User: The target is 2-hydroxy-3-keto-5-methylthiopentenyl-1-phosphate phosphatase from Bacillota.

Target sequence: MTKMVFFIDFDGTVTERDTCVAMTETFARGNWQELELKWQKGEISTEECAREIFKLFYASEQELKKFLLDNIKIDDHFITFAEFCRQKGHEIYILSDGYDFNIETILEKYGIRGIPYFANRLIIDGRRFDIECTYSSSTCAQCGTCKAELVEKLKPENALSIYVGDGYSDICAAKKADVIFAKGVLLSHLRQNGISAFAYNDFSDILKWASRR

Starting minibinder sequence: MNFDNMTKEDREELEVMKSALYKILGDNATEEQFRAALRKMFAYDGTEEEKDEVWEEFLKYRRAMR

Folding the sequences together gives this model.
Amino acid sequence: MTKMVFFIDFDGTVTERDTCVAMTETFARGNWQELELKWQKGEISTEECAREIFKLFYASEQELKKFLLDNIKIDDHFITFAEFCRQKGHEIYILSDGYDFNIETILEKYGIRGIPYFANRLIIDGRRFDIECTYSSSTCAQCGTCKAELVEKLKPENALSIYVGDGYSDICAAKKADVIFAKGVLLSHLRQNGISAFAYNDFSDILKWASRR
Amino acid sequence: MNFDNMTKEDREELEVMKSALYKILGDNATEEQFRAALRKMFAYDGTEEEKDEVWEEFLKYRRAMR
Repeated sequence: MTKMVFFIDFDGTVTERDTCVAMTETFARGNWQELELKWQKGEISTEECAREIFKLFYASEQELKKFLLDNIKIDDHFITFAEFCRQKGHEIYILSDGYDFNIETILEKYGIRGIPYFANRLIIDGRRFDIECTYSSSTCAQCGTCKAELVEKLKPENALSIYVGDGYSDICAAKKADVIFAKGVLLSHLRQNGISAFAYNDFSDILKWASRR
Repeated sequence: MNFDNMTKEDREELEVMKSALYKILGDNATEEQFRAALRKMFAYDGTEEEKDEVWEEFLKYRRAMR
């Protein structure tokens, strides 16, 4: 029996939509799109962009939480996949350049417990917001949470490492894993660069593959 | 997998296995090390002939990566 460790992106992978984008579209006032363009061009880091966008937010903690609870769904098969992993002794780590607040809110909504996650910290004080990037890289300042370094640090020598993702922030980390499940922009990028990966639509595809092991 | 009647899914899995095993084993693995990793990491249960074919595919992959 093969021991597996899954490194799973959260926004757009476990959740059906990117929760950070969804919050920004709902609660940010002003021209936050200009900040996102600078970020896309590499002119500002994720941490810089996030801080500037949060200055534009008009929301309480309760409004943010209610929005997430009301509007964010997870993949229909994720709970079943996670239970399979628990039963087989496979490990799951959630790796996210989003926020602990979003992850904790959504996992609690669905009664999901016992999955370690690594994410940026969202600090809420009334209507003021700040972030803390606990898992940043000392060699690259672009991301708040360096998923690639976390995969390197956490992947075992005696188990198969699997990365599951969908976006640009997953590219470096996905390459560190033995096996990649990709959709969206991640899949397109990997194919353009000749990097072998499984395409997937939802966690039932991943469960089917893992259960054959 | 059945090398005589490979599905799309079989071909995708072969490519992923070759890439993963190259990341794990590098340029210098023996056939014995490859077969052990194939069993340990992928639980591959093919015939001896099918294992020989996967090894030949891995060797092609390894040469292309140099």

Expert: All structures and binding outcomes here come from computational predictions, with nothing measured.

User: What does A43W do to the starting binder?

Expert: A43W decreases predicted affinity sharply. The binder's A43 sits in a loop, where it rests against the target's R213 and makes a backbone hydrogen bond to the target's T2. With tryptophan there, no reliable bound arrangement emerges. A likely reason is that a space suited to a methyl group cannot hold an indole ring. The starting design remains the current lead.

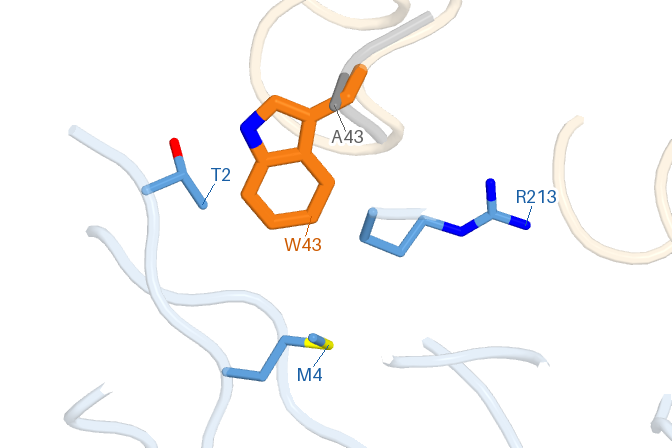
A43W near target residues T2, M4 and R213, with the old side chain in gray, the new one in orange and the target's residues in blue. Each close-up shows one of several predicted models, with close polar atoms joined by dashes; the text counts only contacts that most of the models share.

User: How about K40R?

Expert: Predicted affinity decreases greatly with K40R, so lysine stays. In helix 2 of the binder, K40 hydrogen bonds to the target's N158 and, through its backbone, to the target's T2. The mutant cannot be placed on the target with confidence. Arginine preserves the positive charge, which suggests that its longer reach or broader tip is the difficulty.

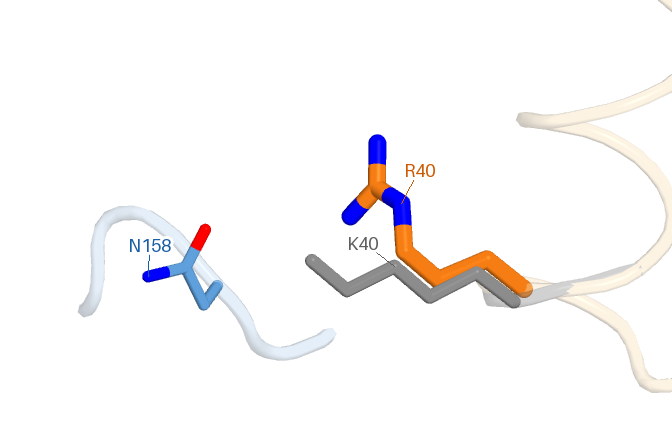
K40R on the binder, beside the target's N158.

User: What happens with V16I?

Expert: V16I brings a large decrease in predicted affinity and is dropped. From helix 1, the binder's V16 nestles among target residues V179, S196, A197 and F198. Isoleucine adds just one carbon, yet the prediction no longer settles on a complex. The valine probably fills this patch with little room to spare.

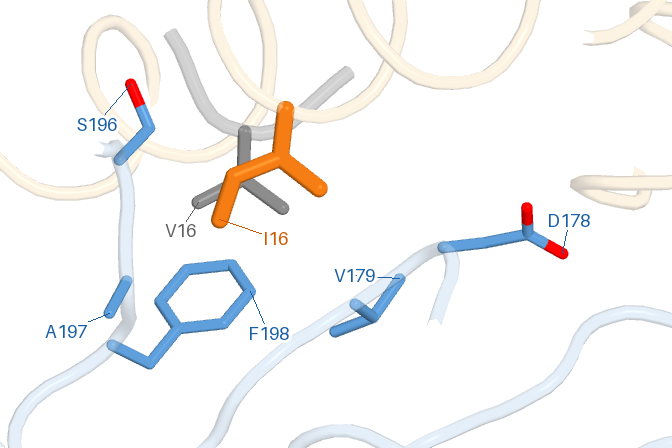
V16I among target residues D178, V179, S196, A197 and F198.

User: And R39Q?

Expert: R39Q increases predicted affinity, and this mutant becomes the current lead. Arginine and glutamine at this helix 2 position both only graze the target's T2. The substitution removes a positive charge at the edge of the interface, but the contacts do not explain the gain.

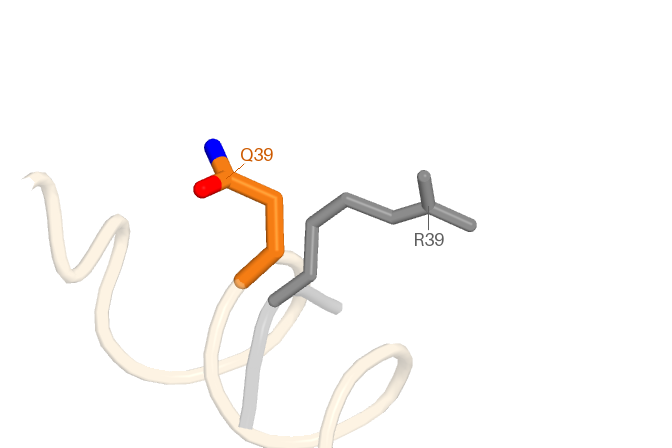
R39Q on the binder, with no target residue near enough to draw.

User: With Q39 in place, what does F42I do?

Expert: With F42I, predicted affinity decreases steeply. The binder's F42, in helix 2, lies against a hydrophobic cluster formed by the target's L160, V179 and W209. The isoleucine mutant has no dependable binding mode. Although still hydrophobic, a smaller, branched side chain presumably cannot cover the surface that the flat ring does. F42 is kept.

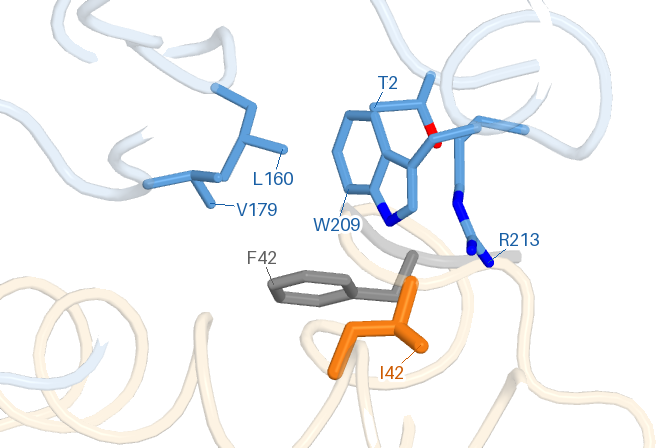
F42I laid onto the current lead's pose, with target residues including L160, V179 and W209.

User: How does K23H compare with the current lead?

Expert: Predicted affinity decreases with K23H, so it is not carried forward. In helix 1, the binder's K23 donates a hydrogen bond to the backbone of the target's A177. Histidine instead hydrogen bonds to the neighbouring D178 and leans against it. That appears to be a poorer exchange, perhaps because a long, flexible lysine can reach a backbone carbonyl that the shorter ring cannot.

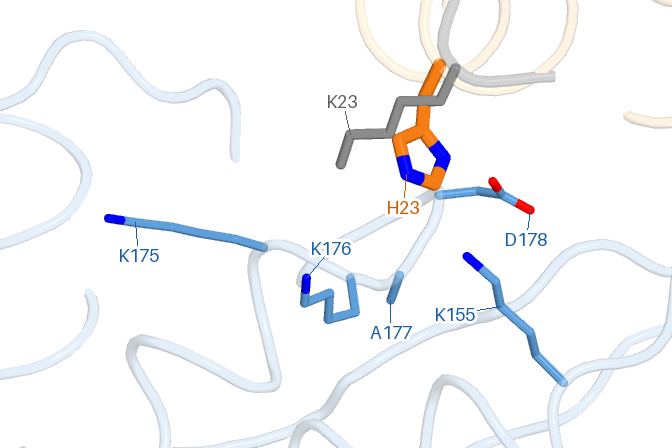
K23H near target residues K175, K176, A177 and D178.

User: What about K40R on the Q39 background?

Expert: K40R again causes a large decrease in predicted affinity and is set aside. In the current lead, K40 has its backbone hydrogen bond to the target's T2 but lacks the bond to N158. Arginine still leaves the binder's placement uncertain, so losing the N158 bond is unlikely to be the whole explanation.

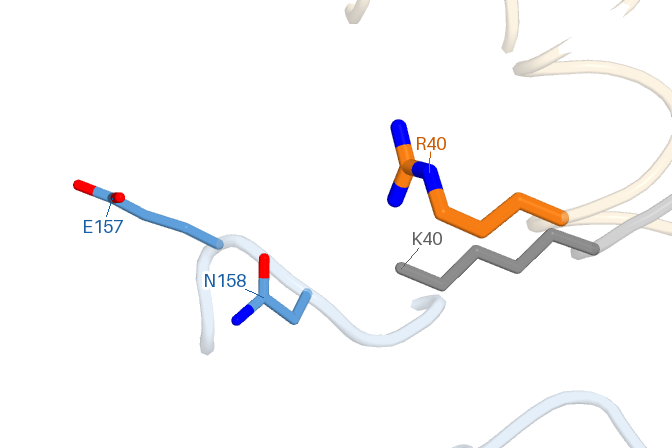
K40R alongside the target's E157 and N158.

User: And K40S at the same position?

Expert: Predicted affinity decreases heavily for K40S too. Serine could in principle keep the backbone bond to the target's T2, but no convincing complex is predicted. Since a smaller residue also does badly, bulk alone cannot account for this position. Serine's weaker preference for helices may unsettle the backbone that makes the bond. The current lead keeps K40.

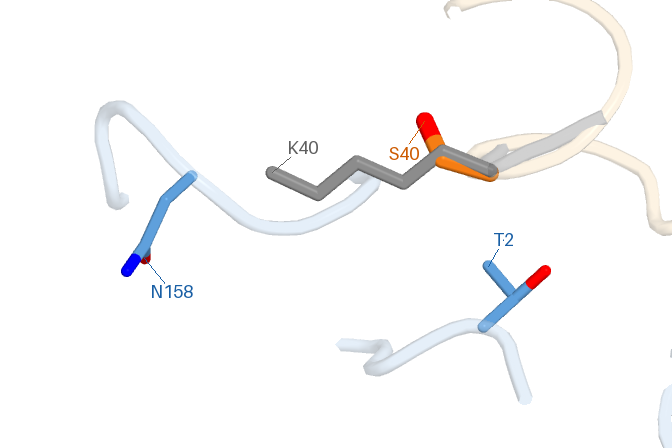
K40S superimposed on the current lead's pose, with target residues T2 and N158.

User: What does E13H do?

Expert: E13H strongly decreases predicted affinity and is discarded. The binder's E13, in helix 1, lies against the target's F198 and forms a salt bridge with the target's R213. With histidine, the binder finds no well-defined position. Losing the negative charge that pairs with the arginine is a plausible cause.

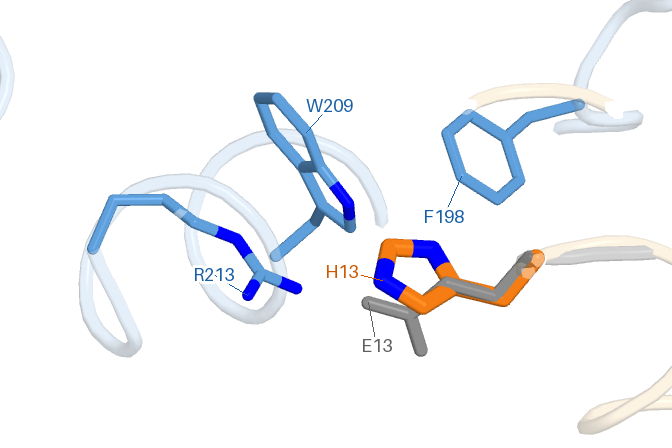
E13H overlaid on the current lead's pose, near target residues F198, W209 and R213.

User: How does K8P fare?

Expert: Predicted affinity increases with K8P, which joins R39Q in the current lead. Neither lysine nor proline makes a lasting contact with the target here, so the interface offers no explanation. Position 8 lies near the start of helix 1, where proline is often well tolerated and might steady the binder's own fold.

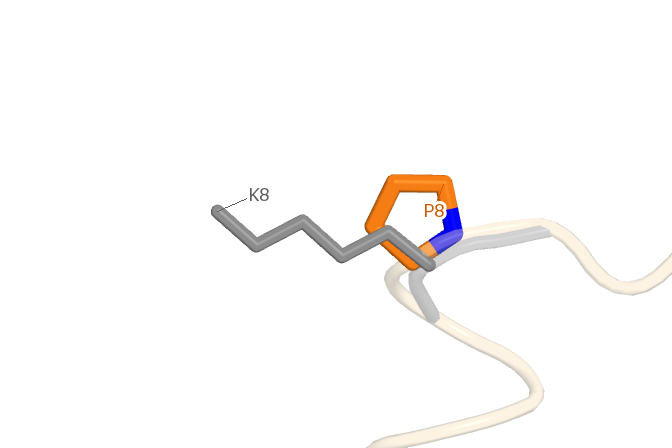
K8P on the binder, with no target residue within drawing range.

User: What is the effect of E13S on that design?

Expert: The result of E13S is a steep decrease in predicted affinity, and glutamate stays. In the current lead, E13 still touches the target's F198 and pairs with its R213, whereas the serine mutant yields no trustworthy complex. Being short and neutral, serine probably replaces neither interaction.

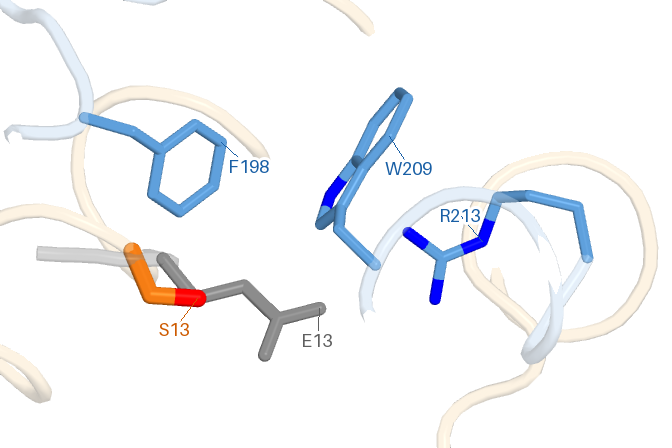
E13S with the target's F198, W209 and R213.

User: What does K40R do with both P8 and Q39 present?

Expert: Here K40R decreases predicted affinity, though less severely than on the earlier backgrounds. This time the mutant has a defined position on the target, and R40 makes the same backbone hydrogen bond to the target's T2 as K40. The contacts therefore leave the loss unexplained. Lysine is retained.

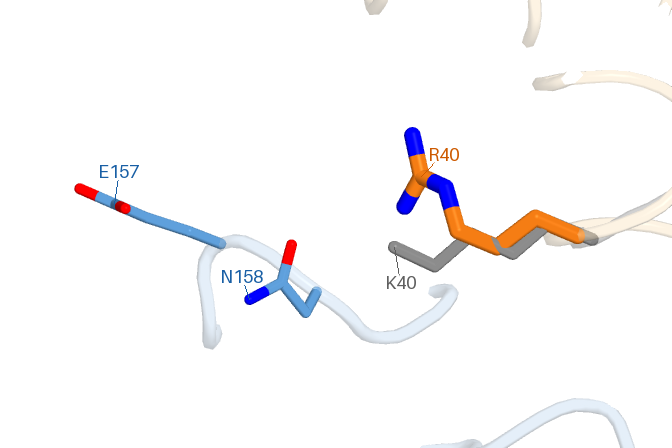
K40R shown next to target residues E157 and N158.

User: What about M41Y?

Expert: M41Y produces a large increase in predicted affinity and enters the current lead. Before the substitution, the binder's M41 in helix 2 touches the target's L160 and makes a backbone hydrogen bond to its T2. Tyrosine keeps both contacts, extends the packing to the target's A159, and hydrogen bonds to the backbone of the target's E157. Next door, the binder's K40 regains its bond to the target's N158.

Tyrosine seems to suit this site because its ring can cover nonpolar side chains while its hydroxyl reaches the polar backbone of a loop. The share of the gain due to each contact is unknown.

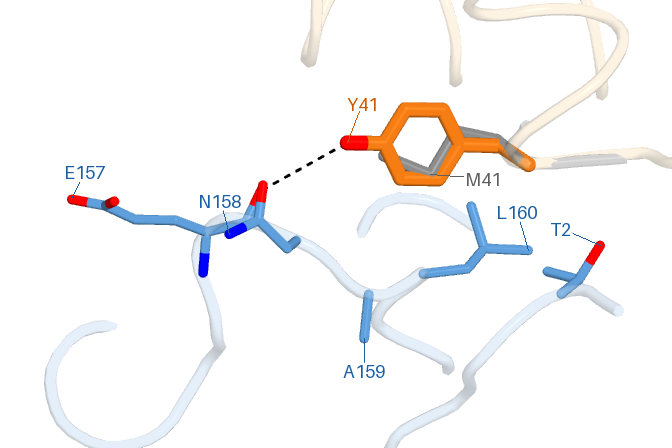
M41Y with target residues T2, E157, N158, A159 and L160.

User: And F42Y, one position along?

Expert: Predicted affinity decreases drastically with F42Y, so phenylalanine stays. In the current lead, F42 sits against the target's L160, V179 and W209 and also makes a backbone hydrogen bond to its R213. Adding a hydroxyl leaves no credible bound structure, probably because this hydrophobic site has neither room nor a partner for it. Together with F42I, this points to a need for both the ring's shape and its nonpolar character.

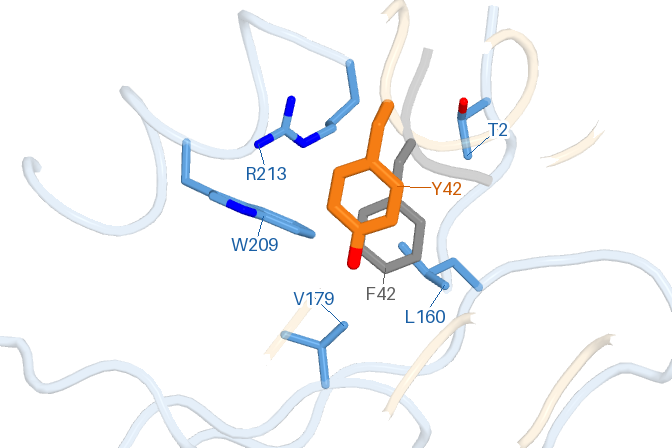
F42Y amid the target's T2, L160, V179, W209 and R213.

User: What happens with E13D?

Expert: E13D decreases predicted affinity and is not adopted. Aspartate keeps the charge but is one carbon shorter than glutamate. It only brushes the target's F198 and makes no salt bridge with the target's R213, and the binder's F42 also loses its backbone bond to R213. Read alongside E13H and E13S, this suggests that position 13 needs reach as well as negative charge.

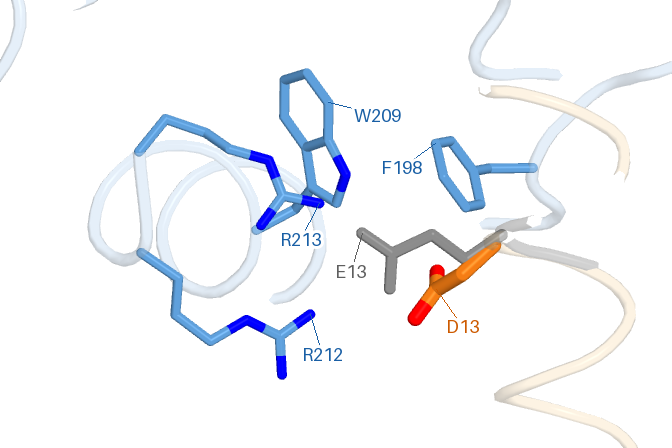
E13D near target residues F198, W209, R212 and R213.

User: Which design is best overall?

Expert: It is the mutant carrying K8P, R39Q and M41Y. Its predicted affinity is far above that of the starting design, and its interface is modelled with confidence.

Final sequence: MNFDNMTPEDREELEVMKSALYKILGDNATEEQFRAALQKYFAYDGTEEEKDEVWEEFLKYRRAMR

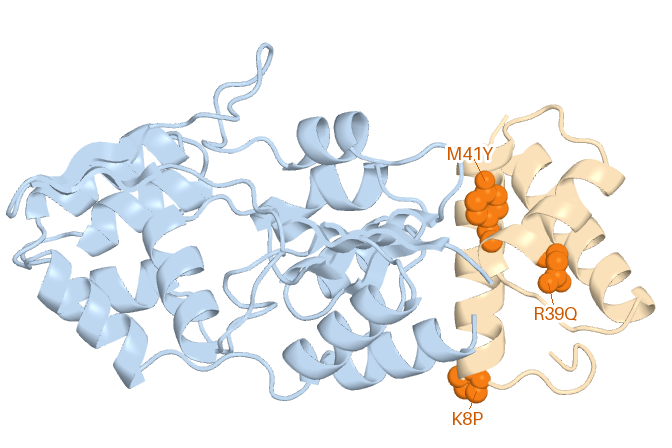
The whole final complex, with the target in pale blue, the binder in pale orange and the side chains from K8P, R39Q and M41Y as orange spheres.

User: What does this target want from a binder?

Expert: The predictions favor a closely fitted hydrophobic centre. On the binder, that means a compact valine at 16 against the target's V179 and S196 to F198, and phenylalanine at 42 against the target's L160, V179 and W209. Position 43, beside the target's R213, does much better with alanine than with tryptophan.

Around that centre, they favor polar side chains long enough to reach their partners. The binder's E13 pairs with the target's R213, its K23 with the backbone of A177, and its K40 with N158. Tyrosine at binder position 41 combines packing with a bond to the target's E157 backbone, while the binder's backbone at 40 and 41 holds the target's T2. The binder's P8 and Q39 are also favored, for reasons the contacts do not show. Its E12, E15, A20 and I24 touch the target too, but no mutant tests them.

The substitutions to avoid, by these predictions, are added bulk at 16 or 43, isoleucine or tyrosine at 42, a shorter or neutral residue at 13, histidine at 23, and arginine or serine at 40. Even conservative substitutions at this interface can cost predicted affinity, so a side chain's length and shape deserve as much attention as its chemical class.